Minibinder designs against FliW

The binder covered a surface of the Bacillales flagellar assembly factor FliW made up of exposed aromatic and aliphatic side chains, bordered by loops rich in glutamate. The starting minibinder had 66 residues and lay against this surface with three helices. All structures and binding outcomes here were predicted by modeling, and none was measured.

Target sequence: MEEGNTVSATTSVYHFEQGIPGFEHLHHFVFSDLEQELPIKLMQSVDDQEISLLIVNPFFFYPEYEWELSDSAKQELQIQTEQDIEIWSILTMATEPSEATINLLAPLVLNPNQMTGKQLILHDSTYSSRAPLNRT

Starting binder: DFASILIIALILLVRFRRARRRGEIELSEEEAEYLERQLVRIARRAARRMGSRGVEEAKRRIFRRQ

Folding the sequences together gives this model.
């Protein structure tokens, strides 16, 4: 007799209503820490196992990183306080580790309390989509 | 500087884990675990020395209106 074939999982699935640029058809992502205390995570599509991205906390490397989160985006993501906000940048590795870059032009904004997410494009900013991770 | 150490350690850790999953490492499992732990320790030490970097203040700046 089968009962309760649903097991409570600790994995949190985030919903991206419009997907992300280039992958608009992928609406469900999970995020996992590579290691505790490190500013890096793995972002994996639930819908397409070939799609997996490395993301970093941009404020570790660019503490001055700042832009306006629009009222429209706040409403879309159901953000009411700063506690509803996580910001991540997609990492691109290079042959030389010191030449890795992060996408500051198009941040990922997550609401961990509603499990929503969106990749924004900061059209009016001068931030680079290939900002050096090693600024020295 | 600790930022450069963190970046290099993170990238090497990612690459090492990928190579382990693909069976591309010529080390025993015990040796591979040891090296991975050392990379993690290096990265964590560097991250701690850089501090929190005011992440909560940054979120407030982004949440705040103009």
């Amino acid at each position: 007799m089968e009962e309760g074939n649903t097991v409570s999982a600790t994995t949190s699935v985030y919903h991206f209503e419009q997907g992300i640029p280039g992958f608009e058809h992928l609406h469900h992502f999970v995020f996992s820490d590579l290691e505790q205390e490190l500013p890096i995570k793995l972002m994996q599509s639930v819908d397409d196992q070939e799609i997996s991205l490395l993301i970093v906390n941009p404020f570790f490397f660019y503490p001055e990183y700042e832009w306006e989160l629009s009222d429209s985006a706040k409403q879309e993501l159901q953000i009411q306080t700063e506690q509803d906000i996580e910001i991540w940048s997609i990492l691109t590795m290079a042959t030389e580790p010191s030449e890795a870059t992060i996408n500051l032009l198009a941040p990922l904004v997550l609401n961990p309390n509603q499990m929503t997410g969106k990749q924004l494009i900061l059209h009016d900013s001068t931030y680079s989509s290939r900002a050096p991770l090693n600024r020295t | 500087d600790f930022a450069s150490i963190l970046i290099i350690a993170l990238i090497l850790l990612v690459r090492f884990r990928r190579a382990r999953r693909r069976g591309e490492i010529e080390l025993s499992e015990e040796e591979a675990e040891y090296l991975e732990r050392q990379l993690v320790r290096i990265a964590r030490r560097a991250a701690r020395r850089m501090g929190s970097r005011g992440v909560e203040e940054a979120k407030r700046r982004i949440f705040r209106r103009q």

Each design was made from the running best, initially the starting binder, and compared with it. Swaps were carried forward only where stated. Residues belong to the binder unless labeled as target residues.

Design 1. The swaps were I7→M, V14→A, A47→E and V55→I. In helix 1, I7 had rested on target F61, L133 and N134, and V14 on target L54 and M93. A47 in helix 2 had grazed target E37, L38 and F60, while V55 in helix 3 met target F59. Predicted affinity fell sharply. A14 no longer reached target M93, E47 put a charge against target F60, and R48 lost its salt bridge to target E37. Any of these may have contributed.

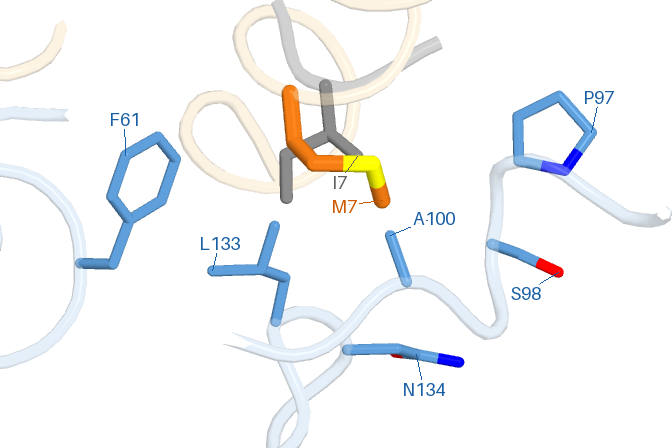
I7→M near target F61, S98, L133 and N134, with the old side chain in gray, the new in orange and the target in blue. Here and below, any dashes link polar atoms that lie close in one sampled model; the description keeps to bonds found in a majority of the models.

Design 2. V40→I enlarged a helix 2 residue that lay against target E35. The swap was predicted to be neutral. I40 kept the same partner, so the extra methyl group apparently found little to bury.

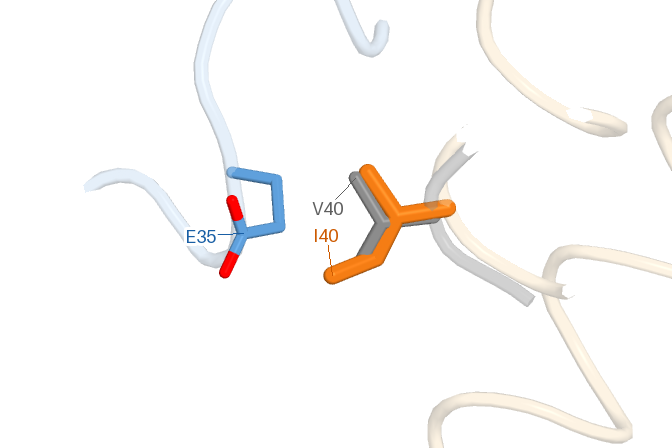
V40→I beside target E35.

Design 3. R17→W, R48→Q, A58→S and K59→M were combined. R17 and R48 had formed salt bridges with target E35 and E37, respectively. A58 had touched target F59, and K59 had lain on target E82 and I85, hydrogen bonding to the latter's backbone. The design was expected to be a much weaker binder. W17 found target L34 and L42, and S58 bonded to the backbone of target P63. Both salt bridges and the K59 hydrogen bond were gone, however, which probably outweighed the gains.

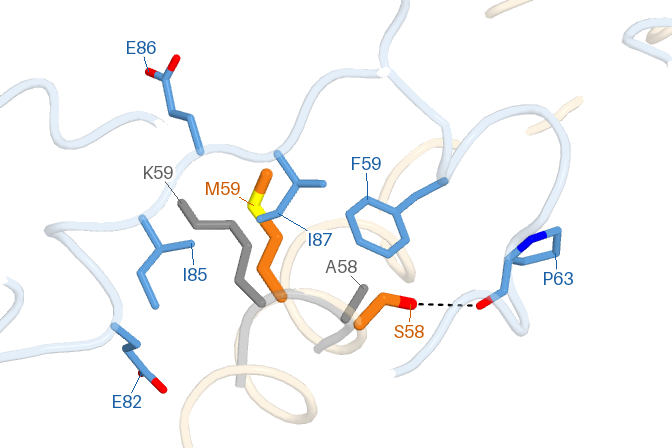
K59→M and A58→S with target F59, P63, E82 and I85–I87.

Design 4. R15→L replaced an arginine bonded to the backbone of target A94 and T95. I62→F replaced a helix 3 residue that touched target F59 and W67 and shared a backbone hydrogen bond with target L69. The pair was predicted to be harmful. L15 met target M93 and F62 added target I87, but the hydrogen bonds at both positions disappeared, as did that of K59. The larger ring may have displaced helix 3, though it was not tested alone.

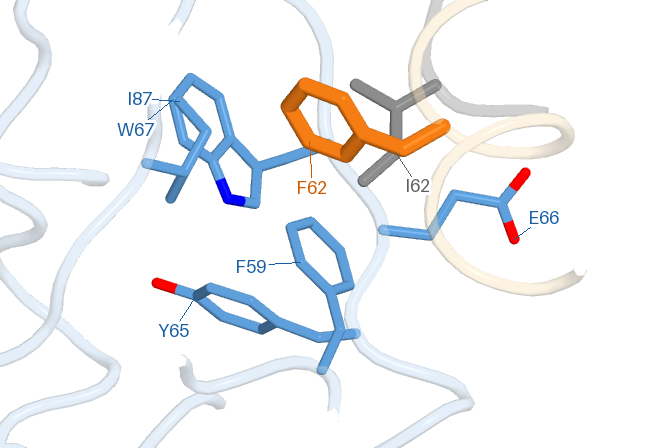
I62→F near target F59, W67 and I87, with the old binder laid onto the new pose.

Design 5. This design made L13→R, V14→L, A43→N and V55→Q. L13 had only brushed target E35 and L38, whereas V14 sat on target L54 and M93, A43 on target L38, and V55 on target F59. Predicted affinity dropped steeply, and the model could not place the binder reliably. Polar groups at formerly nonpolar contacts were one possible cause.

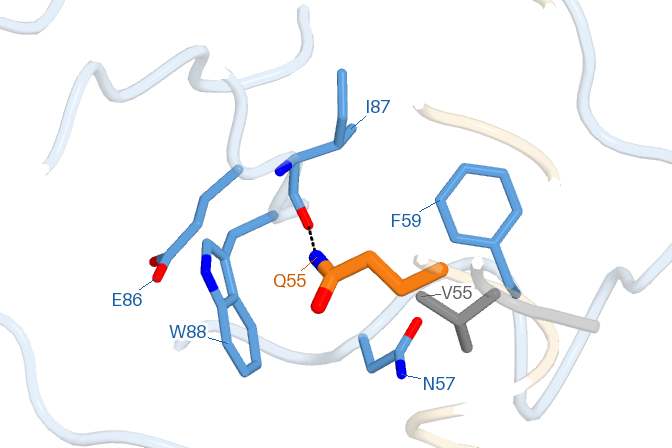
V55→Q with target N57, F59 and E86–W88.

Design 6. I8→M changed a residue just within reach of target P97, and K59→F changed the lysine bonded to the backbone of target I85. Together they were predicted to be strongly deleterious. M8 settled on target P97, and the new ring lay against target F59, E86 and I87. Phenylalanine cannot form a side-chain hydrogen bond, so it may have left the target backbone without a partner.

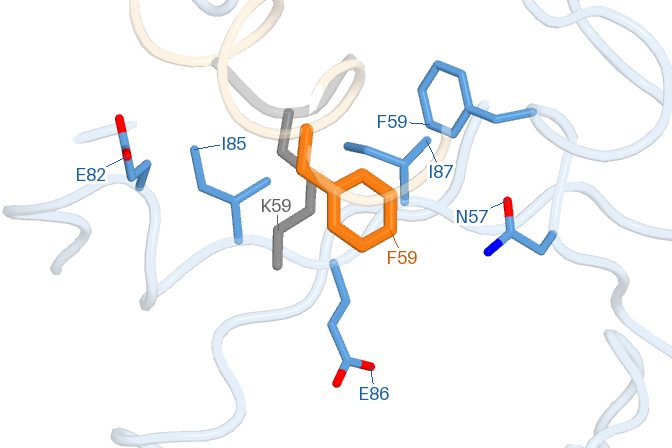
K59→F among target N57, F59, E82 and I85–I87.

Design 7. K59→E alone reversed the charge of the residue next to target E82 and I85. It was predicted to be harmless. E59 touched target F59 and hydrogen bonded to the backbone of target I87. This suggested that the ability to bond to the backbone here mattered more than a positive charge.

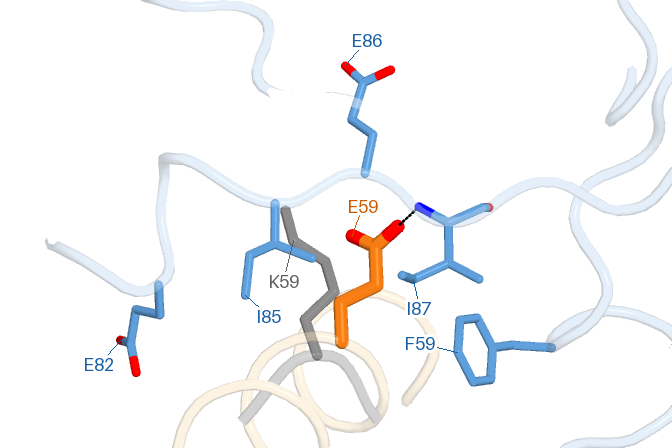
K59→E with target F59, E82 and I85–I87.

Design 8. I11→G and R44→G removed two side chains. I11 had sat on target M93 and P97, while R44 had paired with target E35, bonded to the backbone of target Q36 and covered target L38. A far weaker binder was expected. The glycines made only glancing contact, and their flexibility may also have destabilized helices 1 and 2.

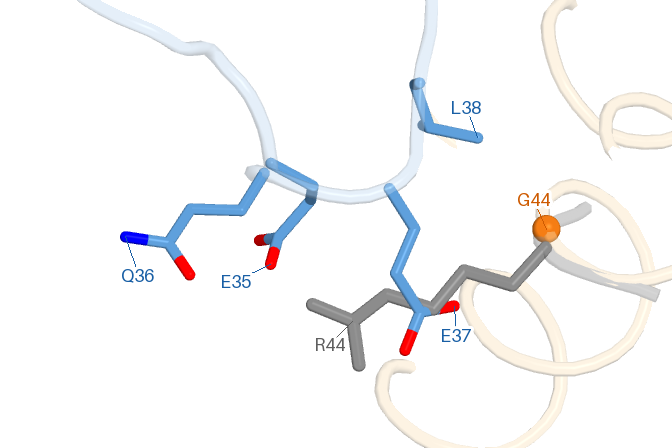
R44→G beside target E35, Q36, E37 and L38.

Design 9. The swaps were S4→N, I8→D, R21→E and A47→V. S4 had hydrogen bonded to target N134 and T136. I8 had skimmed target P97, R21 had no stable partner, and A47 was barely in contact with target E37, L38 and F60. Predicted affinity rose, and this became the running best with all four swaps. V47 fitted against target P39 and F60, while N4, D8 and E21 made little or no contact. The added nonpolar packing was the likeliest explanation, although no design isolated it.

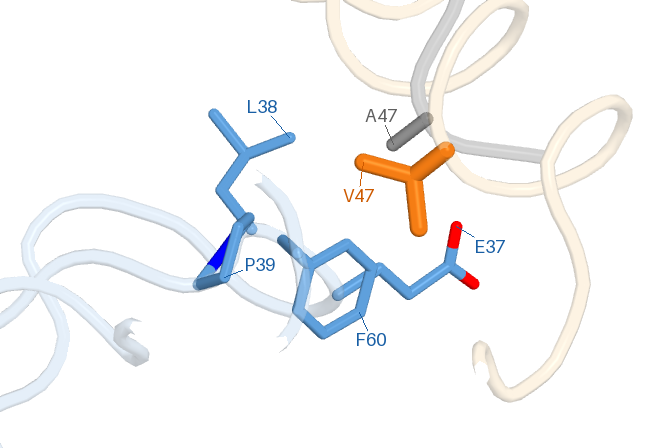
A47→V with target E37, L38, P39 and F60.

Design 10. V40→E, E56→D, R60→H and F63→D came together. V40 had touched target E35, E56 had grazed target Q83, and R60 had rested on target E82. F63 had nestled among target K74, I79, Q80, T81, E82 and I85. The set was predicted to be very harmful, and no dependable binding pose emerged. Replacing an enclosed ring with a charge was a plausible cause, as was placing glutamate beside target E35.

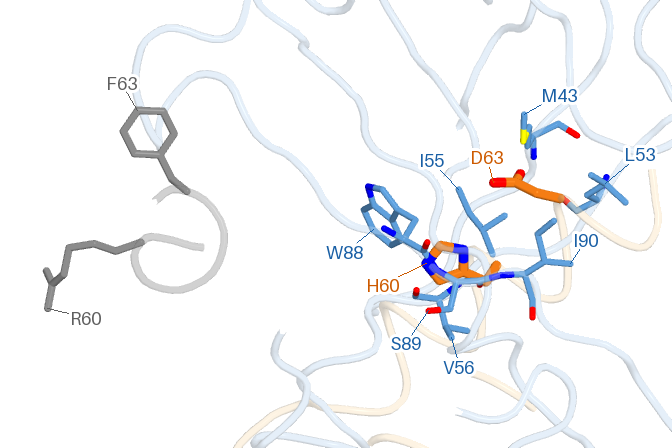
F63→D and R60→H with the variant laid onto the earlier pose, showing target M43, L53, I55, V56 and W88–I90.

Design 11. L13→R was tried by itself, at a helix 1 position that lightly touched target L34, E35 and L38. Predicted affinity fell a long way. R13 formed a salt bridge with target E35, but R17 lost its own bridge to that residue and its bond to the backbone of target L34. The new arginine seemed to displace an existing interaction instead of adding one. This swap may also account for much of the loss in design 5.

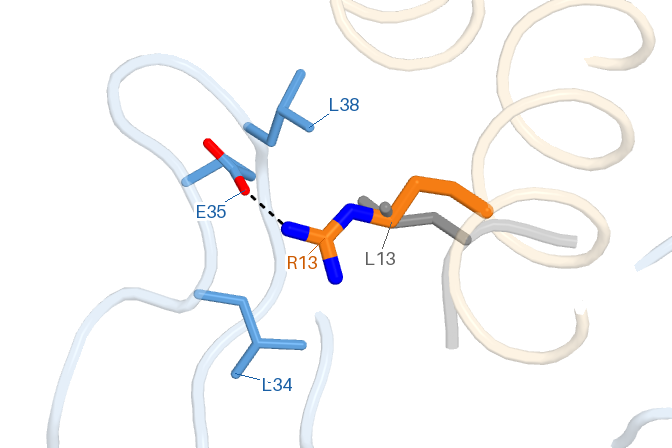
L13→R near target L34, E35 and L38.

Design 12. E36→Q changed a helix 2 glutamate that sat close to the like-charged target E35, and K59→Q changed the lysine bonded to the backbone of target I85. The design was expected to be a stronger binder and became the running best, keeping both swaps. Q36 hydrogen bonded to target E35, although R44 lost its salt bridge there. Q59, whose amide can both donate and accept, bonded to the backbone of target I85 and I87. Relieved repulsion and better backbone pairing could each have helped.

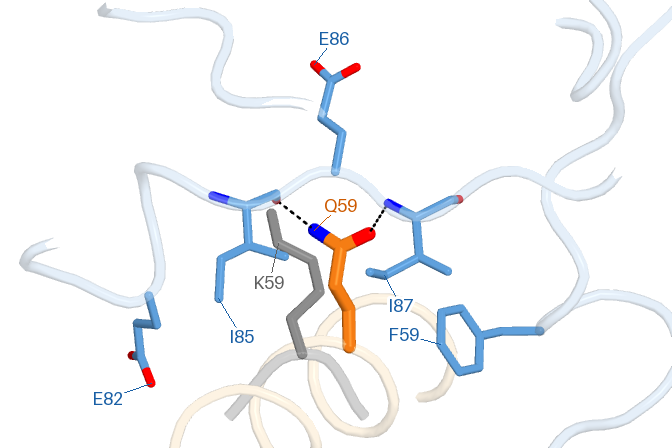
K59→Q with target F59, E82 and I85–I87.

Design 13. The swaps were L6→F, L10→Q, I62→L and R65→D. L6 had covered target P39, F60 and F61, and L10 target L38, I40 and F61. I62 and the loop residue R65 had both lain on target E66 and W67, with R65 forming a salt bridge to the former. The combination was predicted to be highly deleterious, leaving the pose uncertain. Q10 may have suited its nonpolar surroundings poorly, and D65 may have repelled target E66.

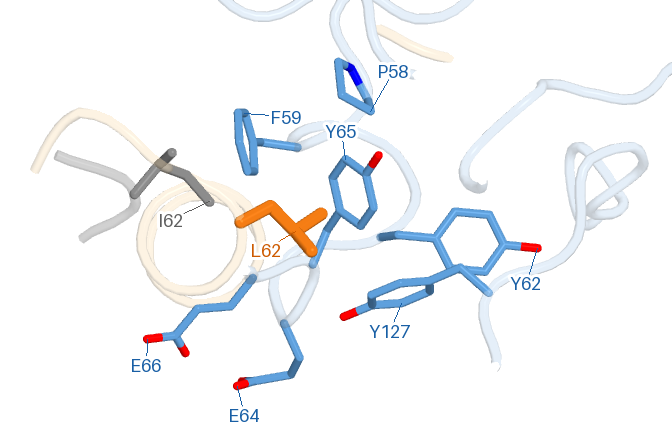
I62→L with the variant laid onto the earlier pose, showing target P58, F59, Y62, E64–E66 and Y127.

Design 14. This design combined N4→A, I7→H, R44→N and R61→Y. N4 had brushed target N134 and T136, and I7 had met target F61, L133 and N134. R44 and R61 had bonded to the backbone of target Q36 and P63, respectively, and R61 also paired with target E66. Predicted affinity was much lower, with no trustworthy pose. Losing both arginines or crowding position 7 could have been responsible.

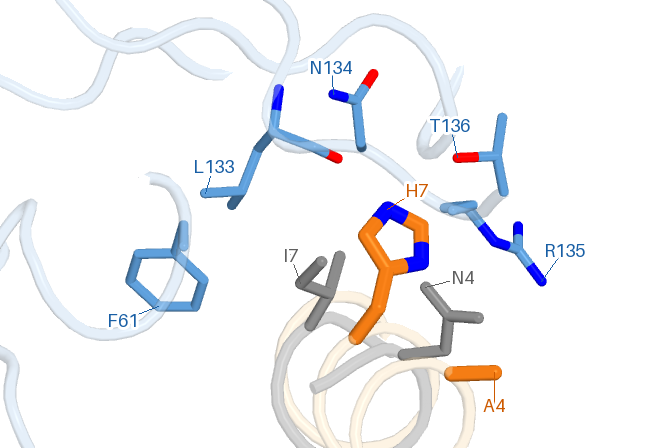
I7→H and N4→A near target F61 and L133–T136, with the variant laid onto the earlier pose.

Design 15. R15→V replaced the arginine that lay on target M93 and P97 and bonded to the backbone of target A94 and T95. Predicted affinity was essentially unchanged. V15 kept only the contact with target P97, so those hydrogen bonds appeared dispensable. That pointed toward I62→F as the costlier swap in design 4, without proving it.

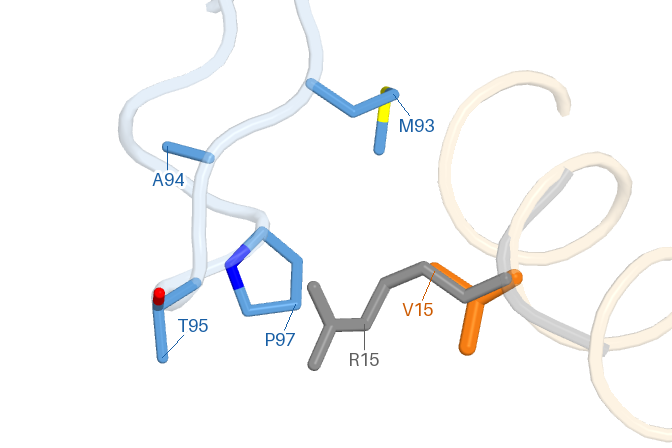
R15→V with target M93, A94, T95 and P97.

Design 16. L6→N put an amide in place of the leucine on target P39, F60 and F61. This swap was predicted to be severely harmful. N6 held no lasting contact with the target. The proline and two aromatic rings presumably needed a nonpolar partner, which asparagine could not supply.

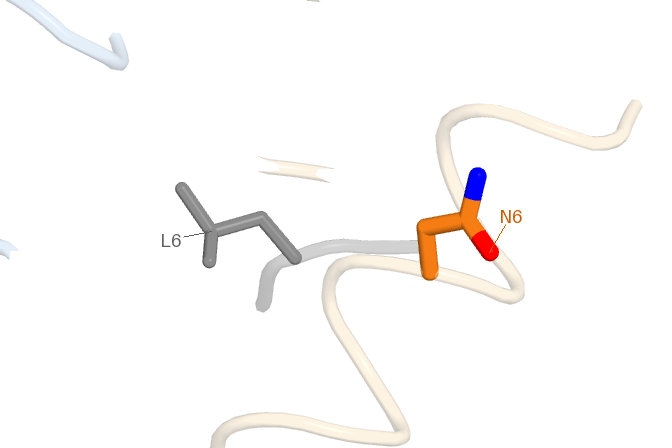
L6→N with the old binder laid onto the new pose and no target residue close enough to draw.

Design 17. I7→A shortened the side chain facing target F61, L133 and N134. The swap was predicted to be beneficial and was kept in the new running best. A7 retained all three partners, while N4 gained a hydrogen bond to the backbone of target R135 and D8 gained one to target N134. The smaller residue probably let helix 1 sit closer. This fitted the poor predictions with methionine and histidine here, though both came with other swaps.

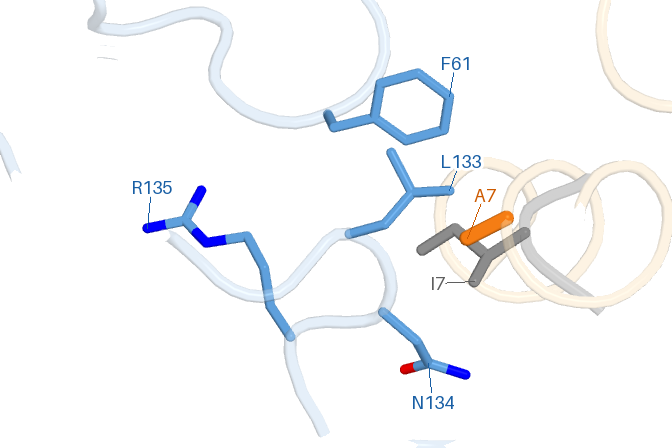
I7→A with target F61, L133, N134 and R135.

Design 18. N4→Y, I11→Y, V55→Y and R65→W introduced four aromatic rings. N4 had bonded to the backbone of target R135, and I11 had sat among target M93, P97, A100 and L133. V55 had touched target F59 and F60, and R65 had paired with target E66. A weaker binder was expected. Y11 bonded to the backbone of target A94 and T95, but the N4 hydrogen bond, the R65 salt bridge and the Q59 bond to target I87 were lost. The added bulk may have disturbed the fit.

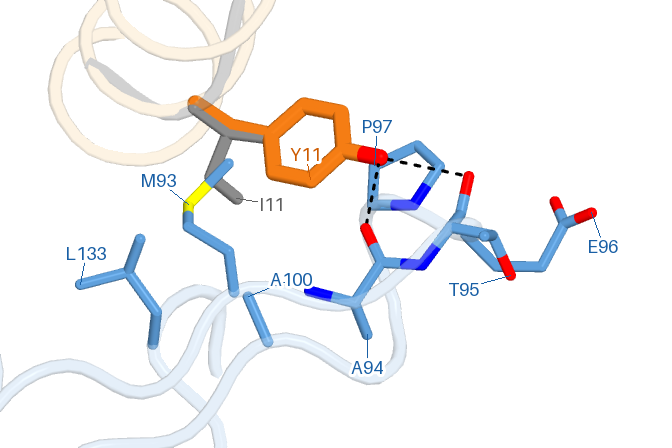
I11→Y among target M93–P97, A100 and L133.

Design 19. N4→E replaced the asparagine that touched target N134 and bonded to the backbone of target R135. It was predicted to be neutral. E4 lay against target N134 and T136 without that hydrogen bond, suggesting that this edge position tolerated different polar residues.

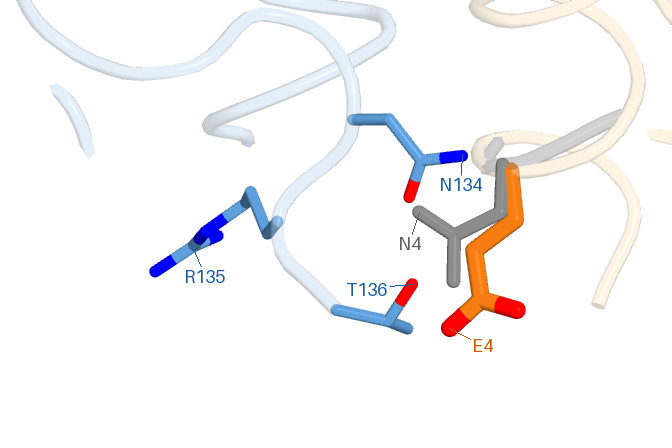
N4→E beside target N134, R135 and T136.

Design 17 was the best overall. It carried S4→N, I7→A, I8→D, R21→E, E36→Q, A47→V and K59→Q, had a confidently modeled interface, and was expected to be a much stronger binder than the starting sequence.

Final binder: DFANILADALILLVRFRRARERGEIELSEEEAEYLQRQLVRIARRAVRRMGSRGVEEAQRRIFRRQ

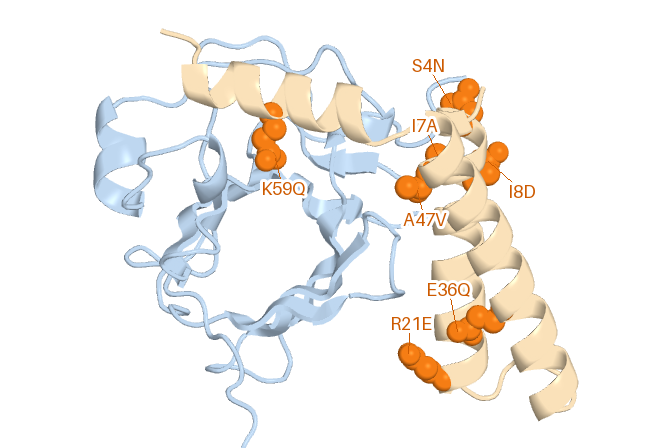
The final complex, with the target in pale blue, the binder in pale orange and side chains that differ from the start as orange spheres.

The predictions favored nonpolar side chains of fitting size over FliW's hydrophobic surface. Single swaps gave the clearest evidence, supporting leucine at position 6 against target P39, F60 and F61, and a small alanine at 7. Combined swaps suggested keeping I11 and V14 around target M93, V47 and V55 by target F60, I62 on target W67, and F63 beside target I79 and I85.

At the polar border, the predictions favored glutamine at 59 to pair with the backbone of target I85 and I87, together with an uncharged residue at 36 beside target E35. The best model also placed R17, R48 and R64 against target E35, E37 and E82, respectively, and R61 and R65 against target E66. Positions 4, 15 and 40 tolerated the single swaps tried. The predictions argued against asparagine at 6 and arginine at 13 and, less directly, against bulk at 7, nonpolar residues at 59, glycines in the contacting helices and a charge at 63.